# Side-chain changes in a nanobody modelled against a UspA domain protein

The starting design is a 124-residue nanobody that sits against a mostly helical face of its target, a UspA domain-containing protein from Liquorilactobacillus nagelii.

Target sequence: MTQPYQRILFATDQSENNITALERTAEYANKNNIQLDILYVLDPAIAGFGNTQIELSSESLYHLEEKSIGQLEIIKRRLIISGSSIYQVHVHLRIGDPRIIVAQEFPTEYQNDLIVLSSSRKNHLQRFFTGSVSSYVIKNAQADVVVMH

Starting nanobody: DVQLVESGGGLVQPGGSLRLSCAYSGSIYNILALDWYRQAPGKERELVAGIIKDYNIGADSTNYADSVKGRFTISRDSAKNTVYLQMNSLKPEDTAVYYCNADKYRGLYTEDYWGQGTQVTVSS

Folding the sequences together gives this model.
Amino acid sequence: MTQPYQRILFATDQSENNITALERTAEYANKNNIQLDILYVLDPAIAGFGNTQIELSSESLYHLEEKSIGQLEIIKRRLIISGSSIYQVHVHLRIGDPRIIVAQEFPTEYQNDLIVLSSSRKNHLQRFFTGSVSSYVIKNAQADVVVMH
Amino acid sequence: DVQLVESGGGLVQPGGSLRLSCAYSGSIYNILALDWYRQAPGKERELVAGIIKDYNIGADSTNYADSVKGRFTISRDSAKNTVYLQMNSLKPEDTAVYYCNADKYRGLYTEDYWGQGTQVTVSS
């Protein structure tokens, strides 16, 4: 078996720069019949706990989760309209430490053999900054890692 | 948990019009997207038109496949729990089974629910 990849994980911060990189990744996956998982990780330390002024009720967390997965569905829709298969593009939300989830937990669950990261944009709400995530994933992931700029 | 029933399909001549309806019911409060898909013989199911909650504008947004822009219009009547697809200027290439889909928020993921489909045939 010499096909380079079967299942790609794209870790997104949902920034504008991420969308361009994601579209290129999706095009590659589509042409090569590769499964694509698009993952956003809500980090409670940044979204709620890091801001301390935000009440972390079950209702507030639910709304933030719904908003986040809704934005992922808009991204998926854009890719499908551009030619991606509804059977091959999947969106996911996780809550926790994005370093550990992207490097280890998610790829163990979904058997991703390639992890694609995009470099962070400056000042995109800081809540979803992924700079240290890239460094951690490169060092600790068992899957191949590509960083797109 | 979400029930979807399509209606309004049929046989129509090229240039004609049809209006499809999709009644949705059940546990509907977490629906993020309501879409029309179609599947022609020998082809993959493709998105035709959709309505999705768009948190960037604080309202629903609509999307259309390039092949149907300007000819098809998706709309929603929330009081009747019904989504519509108005199809004008129909072409033989629009012949397909049309499916309604609801994409429901389930916490860390979404779950798709599909209707049974309704046949649209555009034949000269």

Numbering is sequential along each chain and follows no antibody scheme. The binder's CDR3 lies against target E65, E66, I69 and E73 and reaches the strand carrying L93 and I95. CDR2 follows the target helix from E66 to R77, and binder D35 in CDR1 forms a salt bridge with that arginine. The framework extends the interface over target I80, I81, S85 and I86.

All structures and effects described here come from computational prediction, and none is measured. Each mutant is made from and compared with the parent, the best design up to that point.

## 1. Position 32

If L is changed to Y at position 32, predicted binding falls sharply. In the parent, this CDR1 leucine only grazes target E66, I69 and G70. The mutant cannot be placed reliably on the target, so its contacts offer no explanation. The parent is kept.

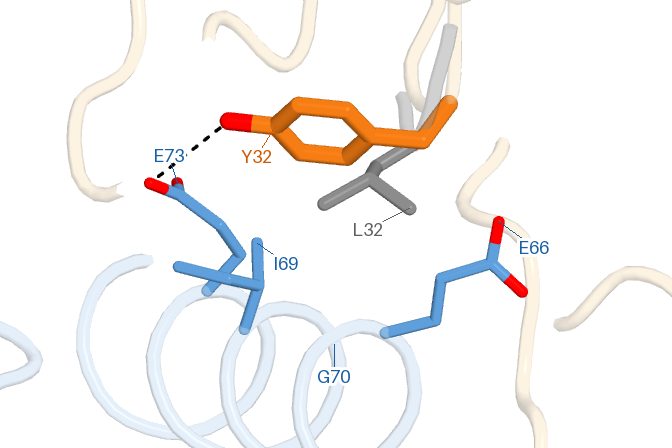
L to Y at position 32, with the old side chain gray, the new one orange, and target E66, I69, G70 and E73 blue. These views use one predicted model apiece and draw its polar contacts as dashes; the text goes by what most predictions agree on, which may be fewer bonds.

## 2. Position 108

With L to T at position 108 installed, the nanobody is predicted to be an equivalent binder. Both side chains rest against target L93 and I95, although the mutant loses a backbone hydrogen bond to L93. That bond appears dispensable, but the change brings no gain and is dropped.

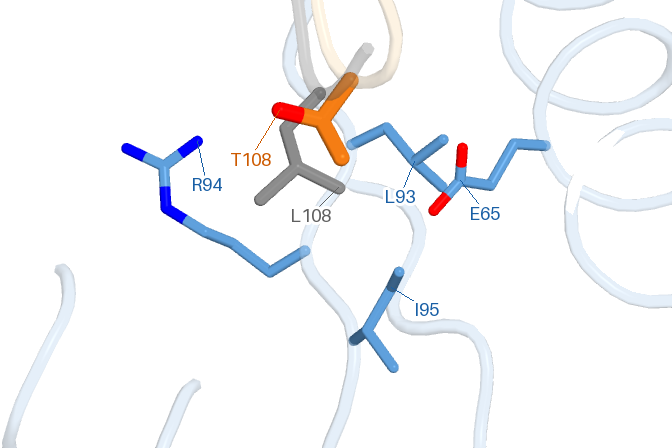
L to T at position 108, beside target E65, L93, R94 and I95.

## 3. Positions 32, 51 and 54

The mutant combining L to R at position 32, I to E at position 51 and D to F at position 54 is predicted to perform far worse than the parent. Of the original residues, only D54 packs against the target, at I74. No dependable pose emerges, the three effects cannot be separated, and none is kept.

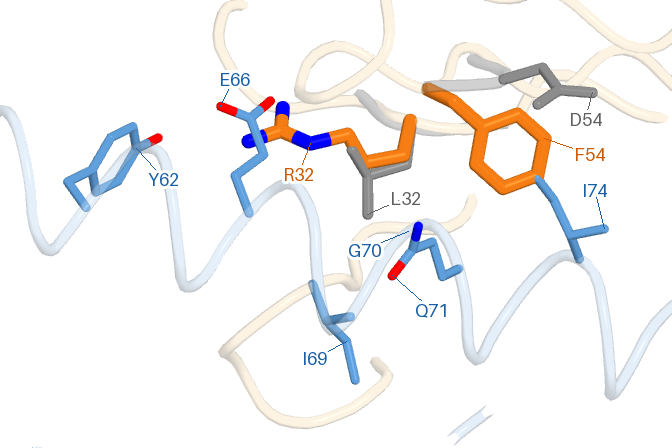
L to R at position 32 and D to F at position 54, overlaid on the parent's pose near target E66, I69, G70 and I74.

## 4. Positions 53 and 108

If K is changed to R at position 53 and L to W at position 108, modelled binding drops steeply. Binder K53 only brushes target E66 and I74, whereas L108 lies on the target strand. Tryptophan may be too bulky there, but the pose is uncertain and neither change is isolated. The parent stands.

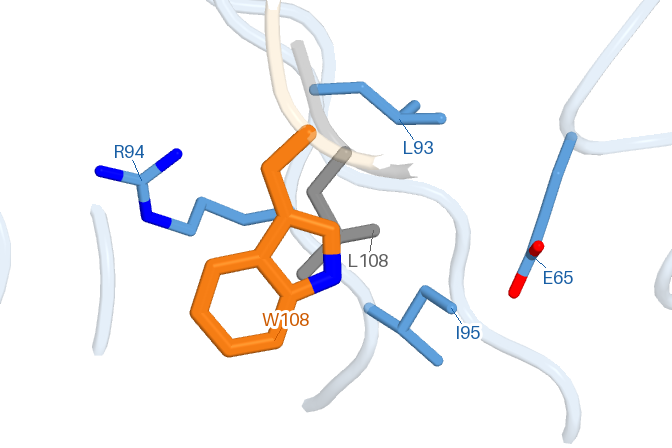
L to W at position 108, beside target E65, L93, R94 and I95.

## 5. Positions 32, 105 and 110

With L to D at position 32, Y to F at position 105 and T to M at position 110, the nanobody is expected to be a much poorer binder. Methionine cannot reproduce the hydroxyl bond from binder T110 to target E73, and aspartate brings negative charge toward an acidic surface. Without a reliable pose, both explanations remain conjecture. The changes are discarded.

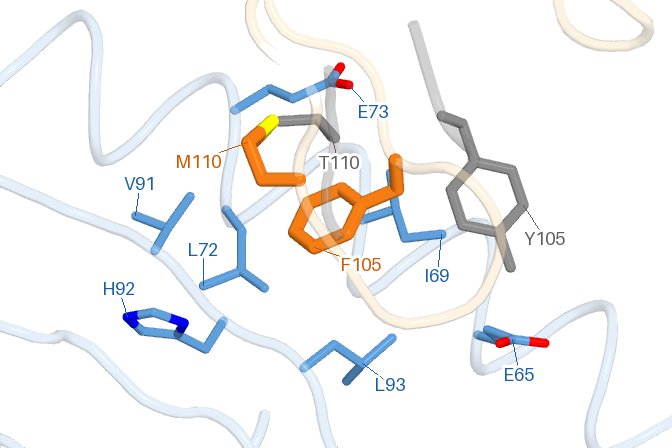
Y to F at position 105 and T to M at position 110, near target E65, I69, E73 and L93.

## 6. Positions 30, 105 and 107

The mutant carrying N to K at position 30, Y to L at position 105 and G to A at position 107 performs far worse than the parent in the prediction. Binder Y105 lies against target E65, E66 and I69, while N30 and G107 make little or no contact. Losing the ring or glycine's flexibility could matter, but no trustworthy pose shows which. The parent is retained.

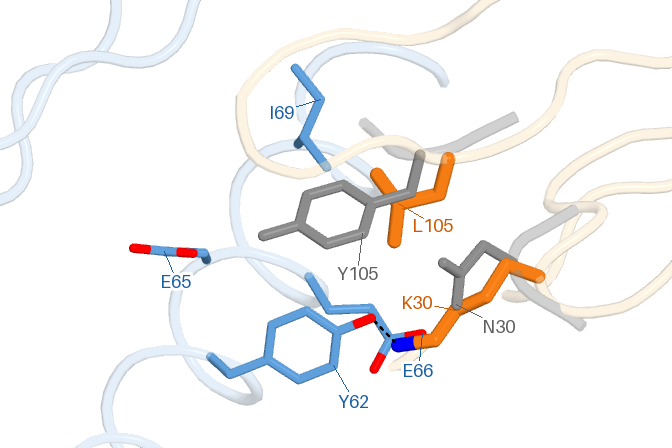
Y to L at position 105 and N to K at position 30, with target Y62, E65, E66 and I69.

## 7. Positions 30 and 105

If N is changed to L at position 30 and Y to D at position 105, predicted binding declines severely. An aspartate in place of binder Y105 would face target E65 and E66, making repulsion plausible. However, the pose is unresolved and position 30 may contribute. Neither change is kept.

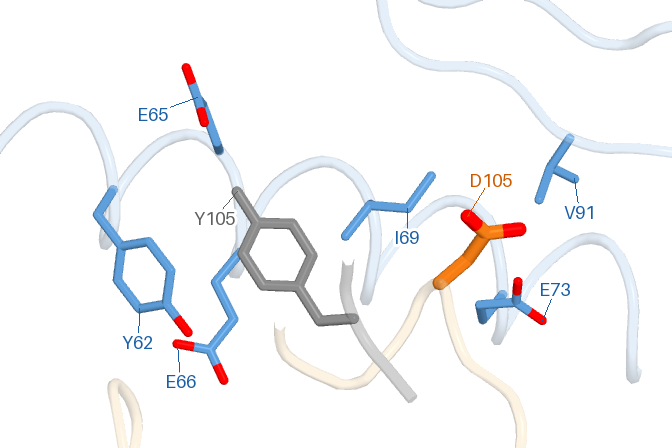
Y to D at position 105, overlaid on the parent's pose near target Y62, E65, E66 and I69.

## 8. Position 51

With I to Y at position 51 installed, the nanobody is predicted to be a superior binder. Either CDR2 residue only skims target R77, so direct contact does not explain the gain. Elsewhere, binder E44 and L47 gain packing against target Y87 and R77, respectively, while binder R45 leaves target I86. The framework may be settling differently. This mutant becomes the parent.

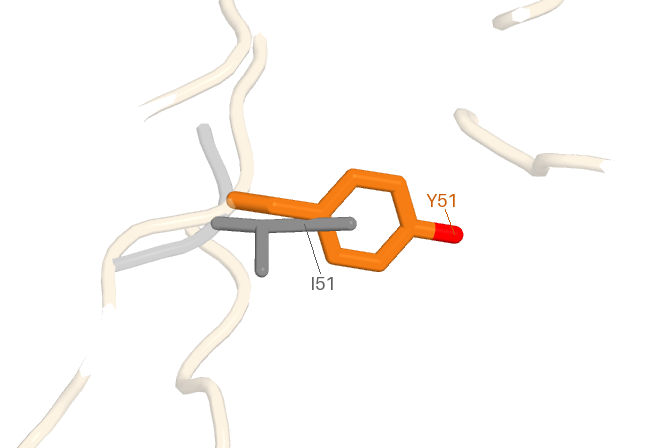
I to Y at position 51, with no target residue near enough to be drawn.

## 9. Position 52

The mutant with I to T at position 52 is predicted to fare far worse than the parent. Binder I52 spans target E73, I74 and R77, whereas threonine reaches only R77. Its new hydrogen bond to that arginine apparently cannot repay the lost nonpolar packing, and several framework contacts also disappear. Isoleucine stays.

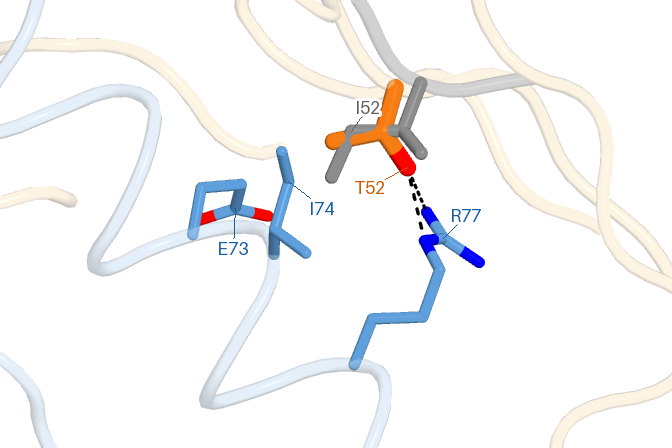
I to T at position 52, beside target E73, I74 and R77.

## 10. Positions 103 and 105

If D is changed to N at position 103 and Y to R at position 105, predicted binding goes up. Asparagine removes a negative charge close to target E73. Arginine preserves packing against target Y62, E66 and I69, and adds a hydrogen bond to Y62 and a salt bridge with E65. Both changes plausibly suit this acidic stretch, though their shares are unknown. Both join Y51 in the new parent.

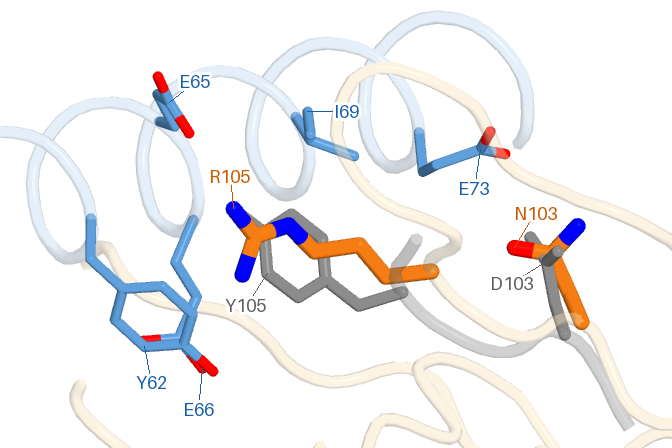
Y to R at position 105 and D to N at position 103, with target Y62, E65, E66, I69 and E73.

## 11. Positions 52 and 105

With I to S at position 52 and R to Q at position 105, the nanobody is expected to be a far weaker binder. Serine gives up the packing across target E73, I74 and R77, while glutamine contacts target E66 but loses the salt bridge to E65. The binder also shifts on the target. Either loss could contribute, and the parent is kept.

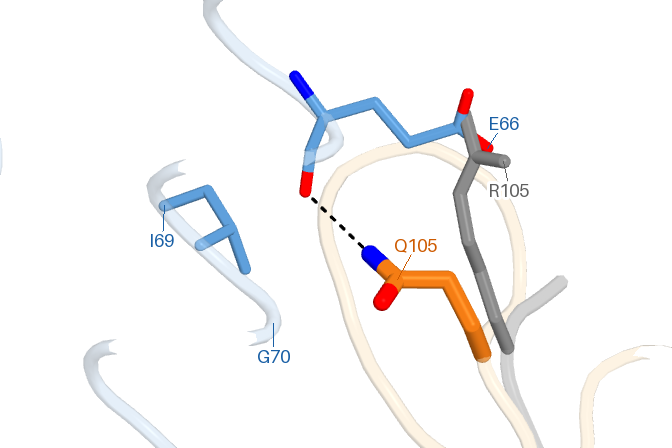
R to Q at position 105, with the parent overlaid on the new pose near target E66, I69 and G70.

## 12. Positions 32, 35 and 55

The mutant combining L to F at position 32, D to V at position 35 and Y to F at position 55 is computed to perform far below the parent. Valine cannot keep the salt bridge from binder D35 to target R77, nor phenylalanine the hydrogen bond from binder Y55 to target E66. The lost charge pair is a plausible cause, but it is not isolated and the pose is unreliable. The parent stands.

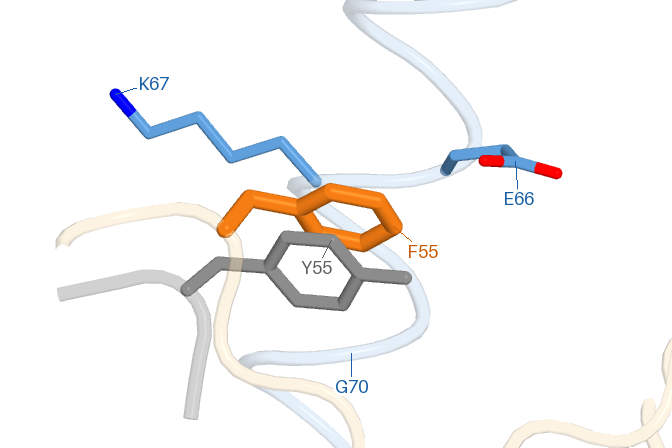
Y to F at position 55, beside target E66, K67 and G70.

## 13. Positions 55, 56 and 103

If Y is changed to F at position 55, N to A at position 56 and N to A at position 103, predicted binding stays about level. Hydrogen bonds to target E66 and Q71 vanish, but the ring still covers target E66, K67 and G70. Binder N63 also disengages as packing grows elsewhere. These bonds seem replaceable, which points suspicion away from F55 in mutant 12. The parent is unchanged.

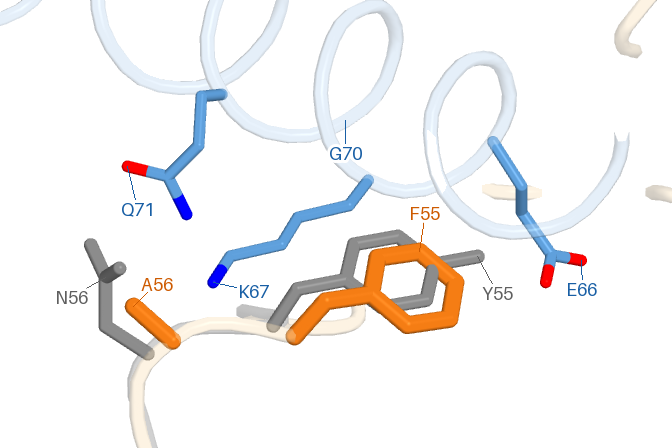
Y to F at position 55 and N to A at position 56, with target E66, K67, G70 and Q71.

## 14. Position 32

With L to F at position 32 alone, the nanobody is modelled as an equivalent binder. The ring settles against target E66, I69 and G70, where leucine makes glancing contact at most, but binder L108 loses its packing against target L93. The contrast with mutant 1 suggests that tyrosine's hydroxyl is poorly accommodated, although the parents differ. The parent is kept.

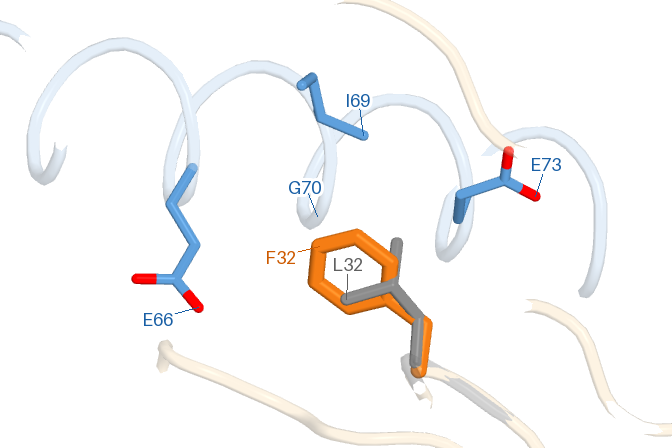
L to F at position 32, beside target E66, I69, G70 and E73.

## 15. Position 110

The mutant with T to S at position 110 is predicted to perform on par with the parent. Serine loses threonine's packing against target E73 but keeps the hydrogen bond, suggesting that the methyl group adds little. The parent is retained.

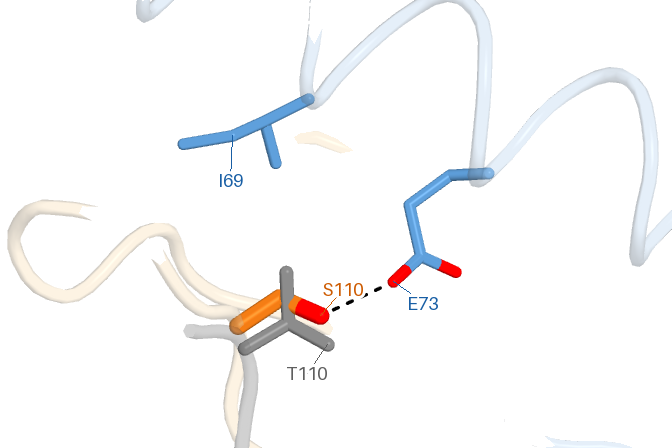
T to S at position 110, beside target I69 and E73.

## 16. Position 54

If D is changed to E at position 54, predicted binding goes down. Both acids rest against target I74, but binder N63 loses its contacts with target R77 and I81. Mutant 13 tolerates that same loss, so the contacts do not fully explain the decline. Aspartate stays.

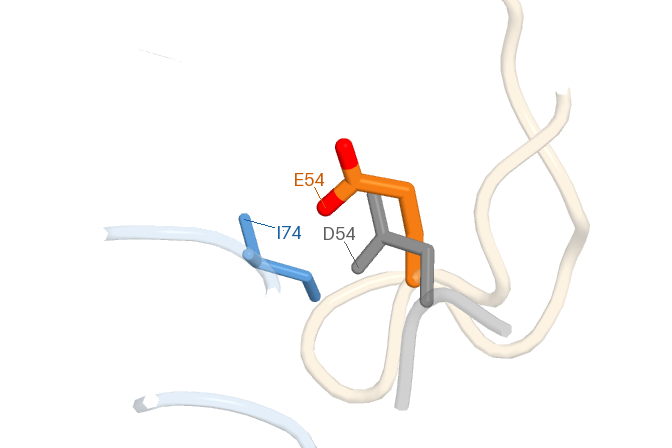
D to E at position 54, beside target I74.

## 17. Positions 31, 32 and 110

With I to F at position 31, L to F at position 32 and T to S at position 110, the nanobody is predicted to be a better binder. Neither residue at position 31 contacts the target steadily. Binder F32 covers target E66, I69 and G70, binder S110 holds target E73, and binder R105 gains a salt bridge with target E66. Since F32 and S110 are each neutral alone, the gain may reflect an indirect effect of F31 or the combination. All three are kept.

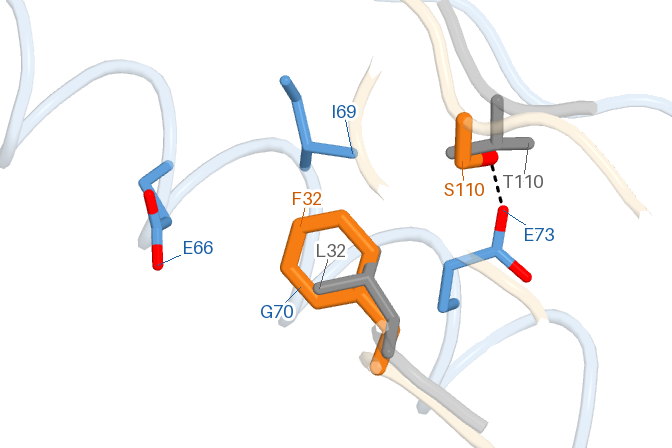
L to F at position 32 and T to S at position 110, with target E66, I69, G70 and E73.

## The resulting design and the target's preferences

Mutant 17 is the best design overall, with a confidently modelled interface and far better predicted binding than the start. Its new residues are F31, F32, Y51, N103, R105 and S110.

Final nanobody: DVQLVESGGGLVQPGGSLRLSCAYSGSIYNFFALDWYRQAPGKERELVAGYIKDYNIGADSTNYADSVKGRFTISRDSAKNTVYLQMNSLKPEDTAVYYCNANKRRGLYSEDYWGQGTQVTVSS

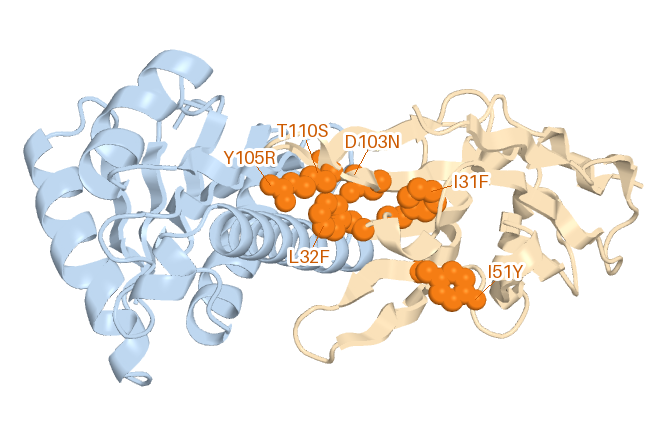
The final complex, with the target pale blue, the binder pale orange and the side chains that differ from the start as orange spheres.

The predictions favor a binder that complements the charges along the target helix while covering its nonpolar patches. Facing target E65, E66 and E73, they favor positive R105 together with a neutral residue at binder position 103, and accept either serine or threonine at 110. At the center, they favor hydrophobic binder I52 across target E73, I74 and R77, and every improved design keeps acidic D35 paired with target R77. Binder Y37, E44, L47 and N63 continue the interface as far as target Y87.

Tyrosine is favored at binder position 51 despite minimal contact, and phenylalanine at 32 in company with F31 and S110. The hydrogen bonds from binder positions 55, 56 and 108 appear less important.

The predictions argue against small polar residues at binder position 52, tyrosine at 32 and glutamate at 54. More tentatively, because the evidence comes from combined changes, they discourage a charge at 32, an acid at 105, tryptophan at 108 and loss of the acid at 35.